# Antibody substitutions against p53 and DNA damage-regulated protein 1

The surface covered by this antibody Fv combined helices, strands and loops, with aromatic and aliphatic side chains among polar ones. It belonged to p53 and DNA damage-regulated protein 1 from Calanoida. All structures and outcomes here were computed, not measured.

Target sequence: MESNEVLLLLQGLETAGEKVLTIRQEVVDLDRRRNSNREAIRSLKNMSKVKDMSSEKVWIAVGNTFLHIPFTLAEERLEQDQKALDISINKLRSRLKDRVNDLRDIEGKKELQGFGLKALDRHELEMVHQTIQSNIPQTKKFDANQF

Starting Fv: VH: QVQLVQSGAEVKKPGSSVKVSCKASGGSISNLAISWVRQAPGQGLEWMGWILQIFGLTNYAQKFQGRVIITADESSNTAYMELNSLKSEDTAVYYCAKADYYKSGNIIRPLRGGFDIWGQGTMVTVSS VL: DIVLTQTPLSLPVSLGDQASISCRSSQSLVSSSALDRFHWYLQKPGQSPKLLIYKVSNRASGVPDRFSGSGSGTDFTLKISRVEAEDLGVYFCSQDTPDDKVTFGAGTKLELK

Binder residues are marked HC (heavy chain) or LC (light chain), and unmarked residues are the target's. Numbering is sequential along each chain. Each step was built on and compared with the best design so far, the reference.

## Step 1: HC Gly105 to Ser, LC Pro98 to Lys

With HC Gly105 to Ser and LC Pro98 to Lys, the modelled interface improved greatly, and both were kept. The starting Fv had no reliable placement. Now HC Ser105 in CDR-H3 hydrogen-bonded to the helical backbone at Ser36 and Ala40, while LC Lys98 in CDR-L3 grazed Ser55. The hydroxyl may have anchored CDR-H3, but neither substitution was tested alone.

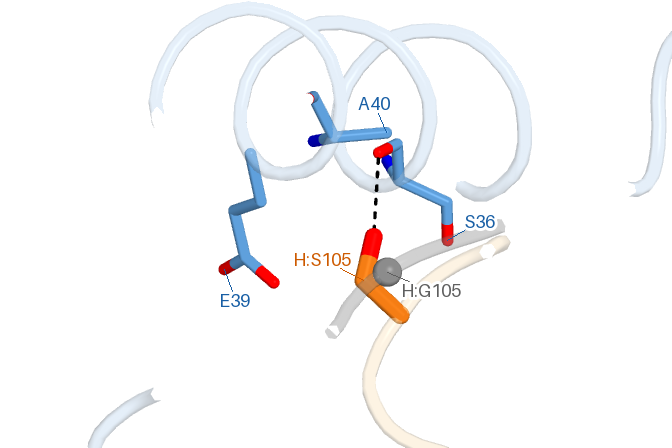
HC Gly105 (gray) to Ser (orange), with target Ser36, Glu39 and Ala40 in blue. The close-ups each come from a single predicted structure, whose polar contacts are dashed; the text follows the consensus of the predictions, so the two can differ.

## Step 2: HC Asn106 to Tyr, LC Lys98 to Leu

HC Asn106 to Tyr with LC Lys98 to Leu scored far below the reference, leaving the placement uncertain. HC Asn106 had nestled against Ser36, Ala40 and Ala61, hydrogen-bonding to Asn37 and the Ala61 backbone. A bulky ring probably fitted poorly there, although the LC substitution may have contributed.

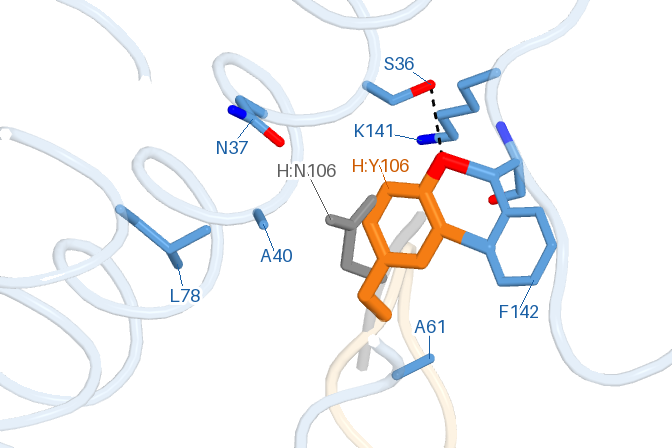
HC Asn106 to Tyr, near Ser36, Asn37, Ala40 and Ala61.

## Step 3: HC Ala33 to Leu, LC Asp100 to Gly

Combining HC Ala33 to Leu with LC Asp100 to Gly was computed to be strongly unfavorable, and no dependable complex emerged. HC Ala33 in CDR-H1 had made no lasting target contact. LC Asp100 had hydrogen-bonded to Trp59, and glycine removed a carboxylate suited to the indole NH.

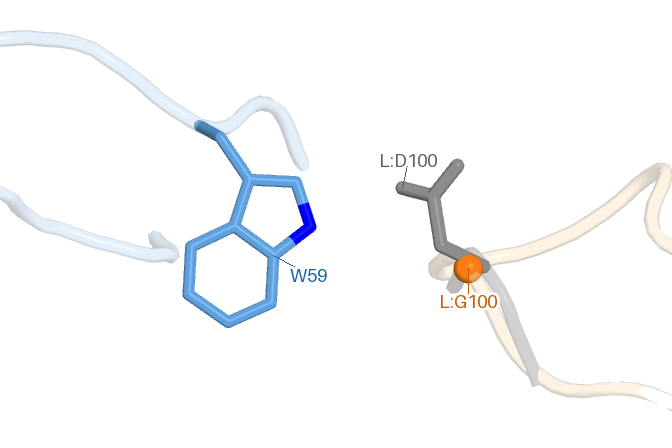
LC Asp100 to Gly, overlaid on the reference pose beside Trp59.

## Step 4: LC Lys101 to Arg

LC Lys101 to Arg scored about level with the reference and was not adopted. The positive charge was conserved, and neither side chain engaged the target consistently.

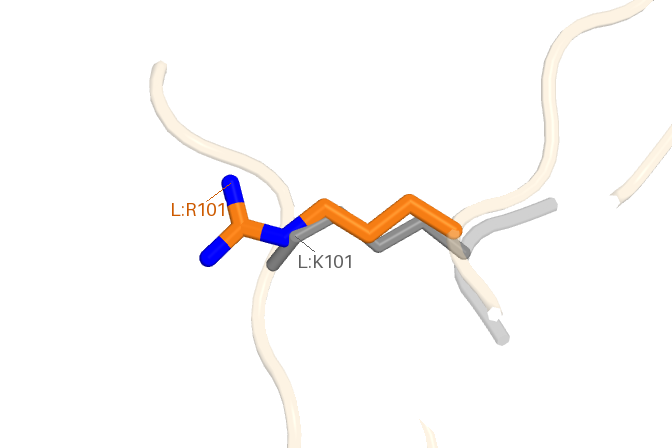
LC Lys101 to Arg, with no target residue close enough to draw.

## Step 5: HC Asn106 to Gly, HC Arg109 to Val

After HC Asn106 to Gly and HC Arg109 to Val, the modelled interface deteriorated sharply, with no trustworthy placement. Glycine removed the amide beside Asn37 and probably loosened the loop. HC Arg109 had contacted Phe147 and hydrogen-bonded to the Gln146 backbone. Either loss could have mattered.

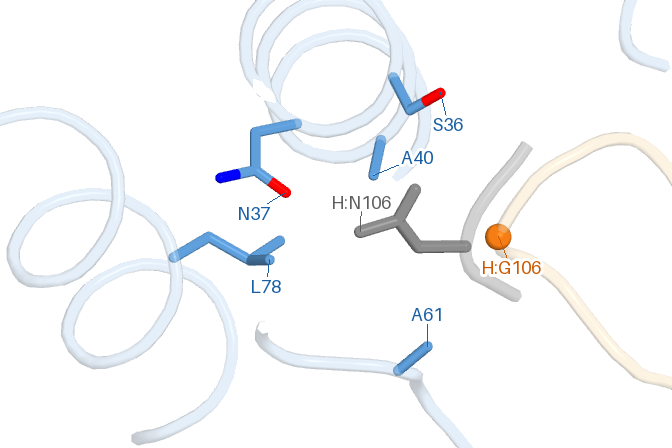
HC Asn106 to Gly, overlaid on the reference pose near Ser36, Asn37 and Ala61.

## Step 6: HC Tyr102 to Gln, LC Asp99 to Gly

The pair HC Tyr102 to Gln and LC Asp99 to Gly scored far below the reference and could not be positioned reliably. HC Tyr102 had rested against Gln146 and Phe147, and LC Asp99 against His68. Lost aromatic packing was one plausible cause, and a more flexible CDR-L3 another.

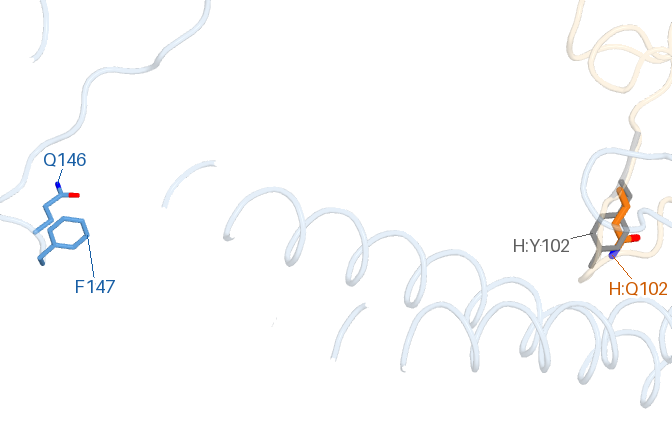
HC Tyr102 to Gln, beside Gln146 and Phe147.

## Step 7: HC Ser104 to Asn, HC Arg112 to Tyr

HC Ser104 to Asn with HC Arg112 to Tyr was computed to be roughly neutral, so the reference stood. Asparagine lay against Phe142 and Phe147 as serine had. Tyrosine preserved a hydrogen bond to Gln146 and added packing there, without evident benefit.

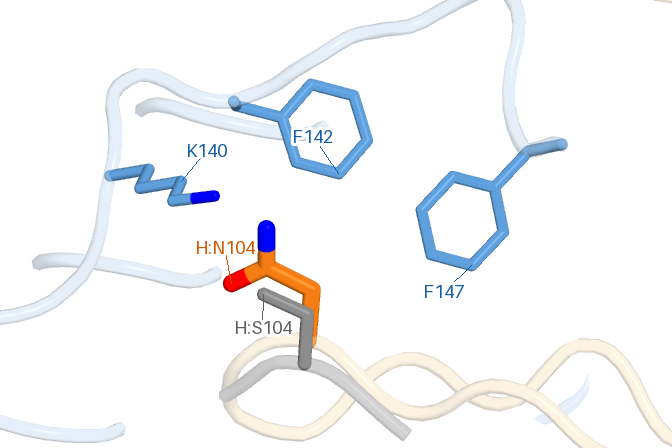
HC Ser104 to Asn, with Lys140, Phe142 and Phe147.

## Step 8: HC Arg109 to Leu

On changing HC Arg109 to Leu, the modelled interface improved, giving a new reference. Leucine gave up the hydrogen bond to the Gln146 backbone but packed against Val58 as well as Phe147, suggesting that this nonpolar patch preferred an uncharged partner.

The binder also shifted. HC Ser104 gained a hydrogen bond to Ser43, HC Ile107 exchanged Phe147 for Met47 and Val58, and HC Arg112 lost its bond to Gln146. Some of the benefit may have come from this repositioning.

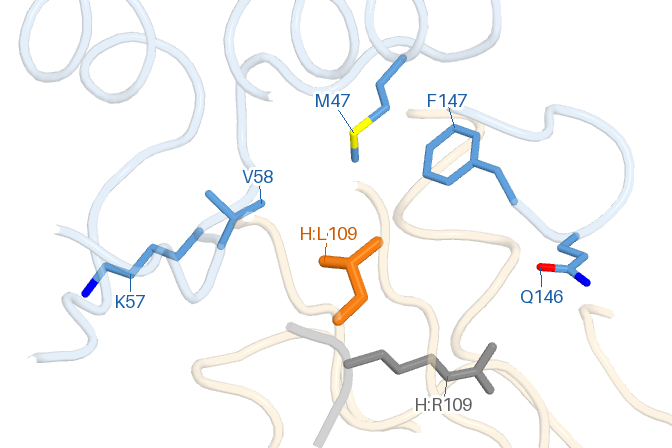
HC Arg109 to Leu, among Met47, Val58, Gln146 and Phe147.

## Step 9: HC Ser105 to Tyr, HC Pro110 to Ile

Together, HC Ser105 to Tyr and HC Pro110 to Ile scored much like the reference and were not retained. Tyrosine lost serine's hydrogen bonds to the backbone of Ser36, Ala40 and Lys140, but stayed against Glu39 and Ala40 and reached Thr139. Isoleucine only brushed Trp59, where proline had packed. The ring's added surface may have offset these losses.

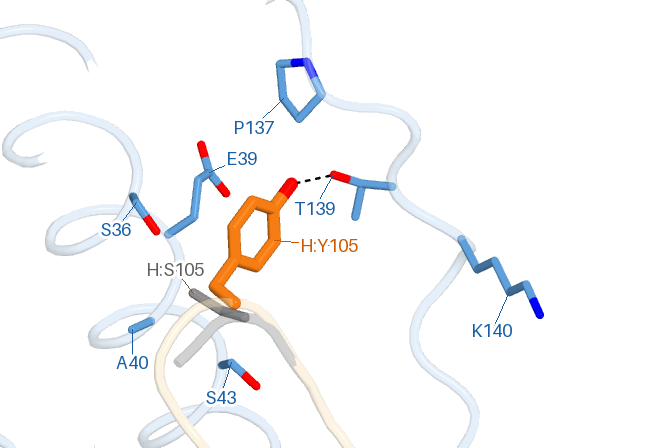
HC Ser105 to Tyr, near Glu39, Ala40, Thr139 and Lys140.

## Step 10: HC Pro110 to Gln

HC Pro110 to Gln was computed to be highly unfavorable, and the binder's position became unclear. Proline had leaned on the Trp59 ring. Since isoleucine was tolerated in step 9, albeit with a second substitution, glutamine's polarity seemed a likelier cause than lost rigidity alone.

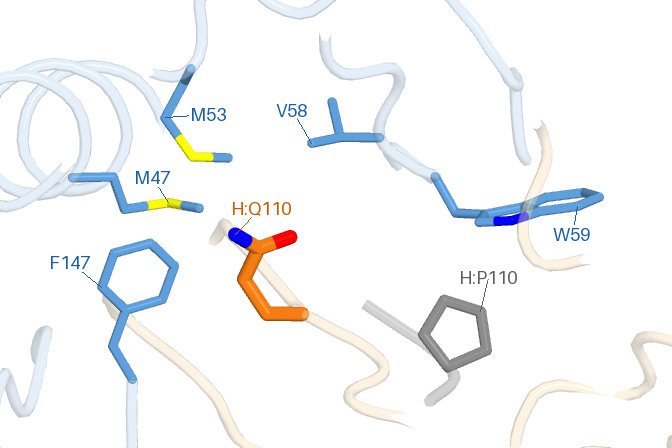
HC Pro110 to Gln, overlaid on the reference pose near Val58 and Trp59.

## Step 11: HC Ser104 to Lys, LC Ser32 to Thr

With HC Ser104 to Lys and LC Ser32 to Thr, the modelled interface deteriorated severely. Lysine merely skimmed Ser43, whereas serine had hydrogen-bonded to it and to the Phe142 backbone. Nearby, HC Ser105 lost its bond to Ala40, and HC Ile107 left Val58 and Ile60. In CDR-L1, threonine traded a hydrogen bond to the Asp52 backbone for contact with Lys51. The long, charged lysine may have unseated CDR-H3, though its effect was not isolated.

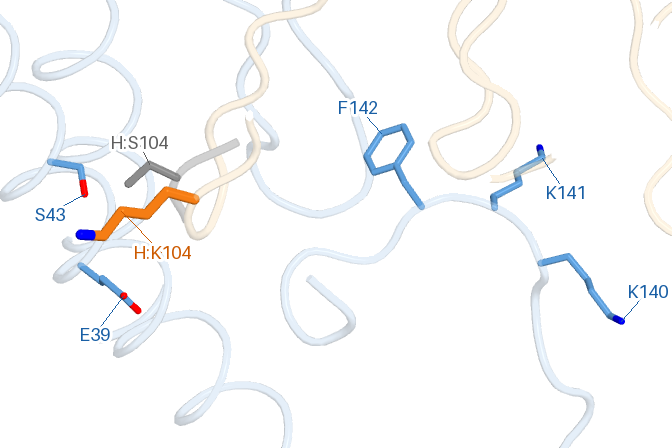
HC Ser104 to Lys, with Glu39, Ser43 and Phe142.

## Step 12: LC Asp100 to Gly

On its own, LC Asp100 to Gly scored far below the reference. The hydrogen bond to Trp59 disappeared, leaving only a faint contact with His68. This substitution could therefore have sufficed to explain step 3, through the missing bond or a looser loop.

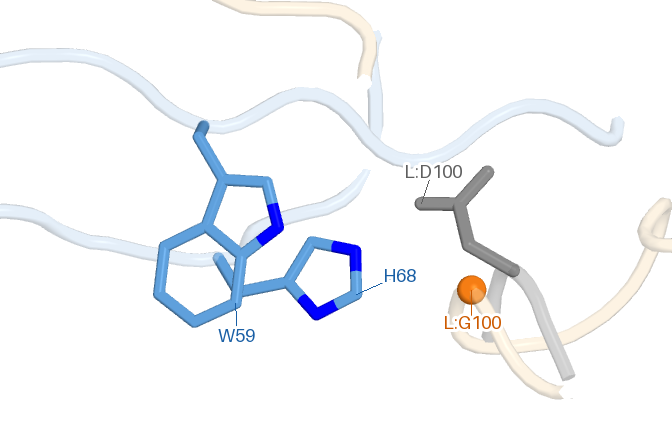
LC Asp100 to Gly, with Trp59 and His68.

## Step 13: HC Ile108 to Val, LC Lys101 to Arg

HC Ile108 to Val with LC Lys101 to Arg was computed to be favorable, and both were carried forward. Valine retained the backbone pairing with Trp59 and the packing against Phe66. LC Arg101 made no persistent contact, and LC Ser33 lost a hydrogen bond to the Asp52 backbone, so the contacts did not explain the gain. The neutral result of step 4 pointed toward valine, but came from an earlier reference.

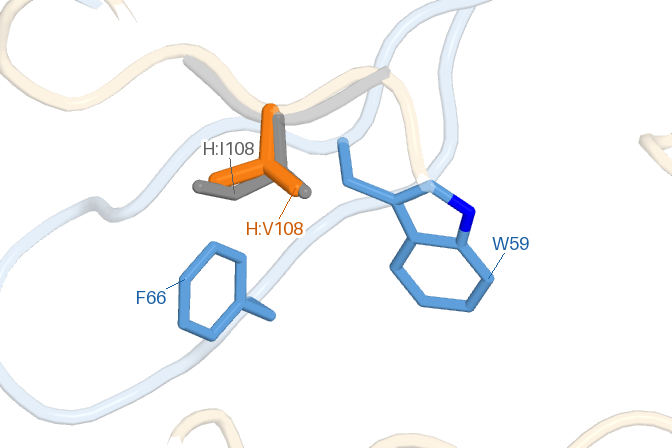
HC Ile108 to Val, beside Trp59 and Phe66.

## Step 14: HC Asn106 to Tyr, HC Arg112 to Leu

Pairing HC Asn106 to Tyr with HC Arg112 to Leu scored far below the reference and yielded no credible placement. Tyrosine again replaced the compact amide beside Asn37 and Ala61, while leucine replaced an arginine that had hydrogen-bonded to the Phe147 backbone. The parallel with step 2 implicated HC Asn106, although it was never changed alone.

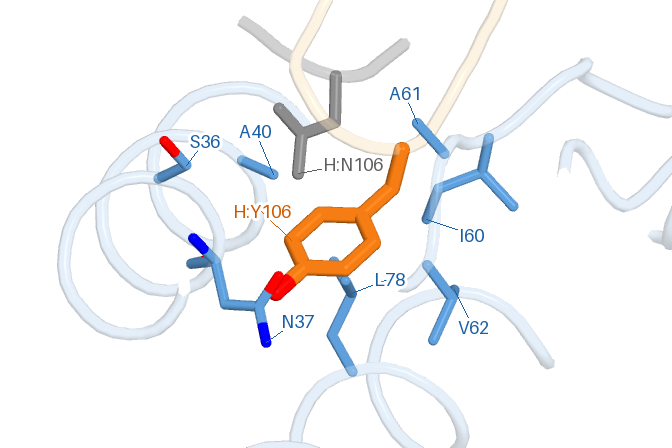
HC Asn106 to Tyr, overlaid on the reference pose near Asn37, Ala40 and Ala61.

## The resulting design

The best design came from step 13 and scored far above the start, with a confidently predicted interface. It carried HC Gly105 to Ser, HC Ile108 to Val, HC Arg109 to Leu, LC Pro98 to Lys and LC Lys101 to Arg.

Final Fv: VH: QVQLVQSGAEVKKPGSSVKVSCKASGGSISNLAISWVRQAPGQGLEWMGWILQIFGLTNYAQKFQGRVIITADESSNTAYMELNSLKSEDTAVYYCAKADYYKSSNIVLPLRGGFDIWGQGTMVTVSS VL: DIVLTQTPLSLPVSLGDQASISCRSSQSLVSSSALDRFHWYLQKPGQSPKLLIYKVSNRASGVPDRFSGSGSGTDFTLKISRVEAEDLGVYFCSQDTKDDRVTFGAGTKLELK

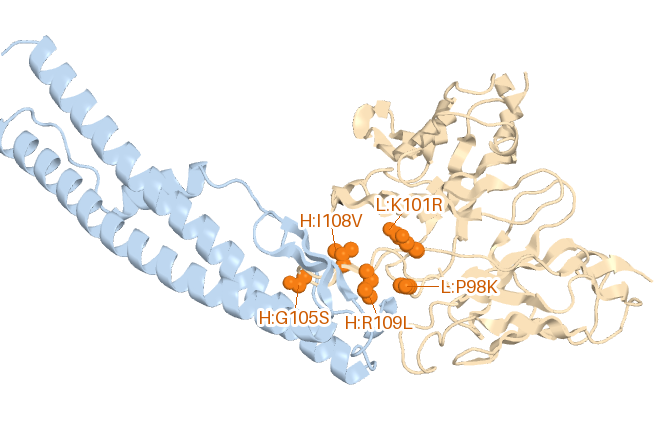
The final complex, with the target pale blue, the binder pale orange and substituted side chains as orange spheres.

## What this target wanted

The predictions favored an interface carried by CDR-H3, beginning with compact polar residues against the helix: HC Ser104 at Ser43, HC Ser105 at the Ser36 and Ala40 backbone, and HC Asn106 at Asn37. The first two tolerated asparagine and tyrosine, respectively, in paired substitutions. The backbones of HC Asn106 and HC Val108 paired with the target strand at Ala61 and Trp59.

Nonpolar side chains were favored from HC Ile107 through HC Pro110, covering Met47, Val58, Trp59, Phe66 and Phe147. HC Tyr102 added aromatic packing against Phe142 and Phe147, and HC Phe55 and HC Leu57 of CDR-H2 met Phe66. LC Arg37 and LC Asp99 formed salt bridges with Glu56 and Lys57, respectively.

The clearest things to avoid were glutamine for HC Pro110, arginine for HC Leu109 and glycine for LC Asp100, even though that aspartate was not among the final contacts. With less certainty, the predictions also disfavored lysine for HC Ser104, tyrosine or glycine for HC Asn106, and losing HC Tyr102 and LC Asp99 together.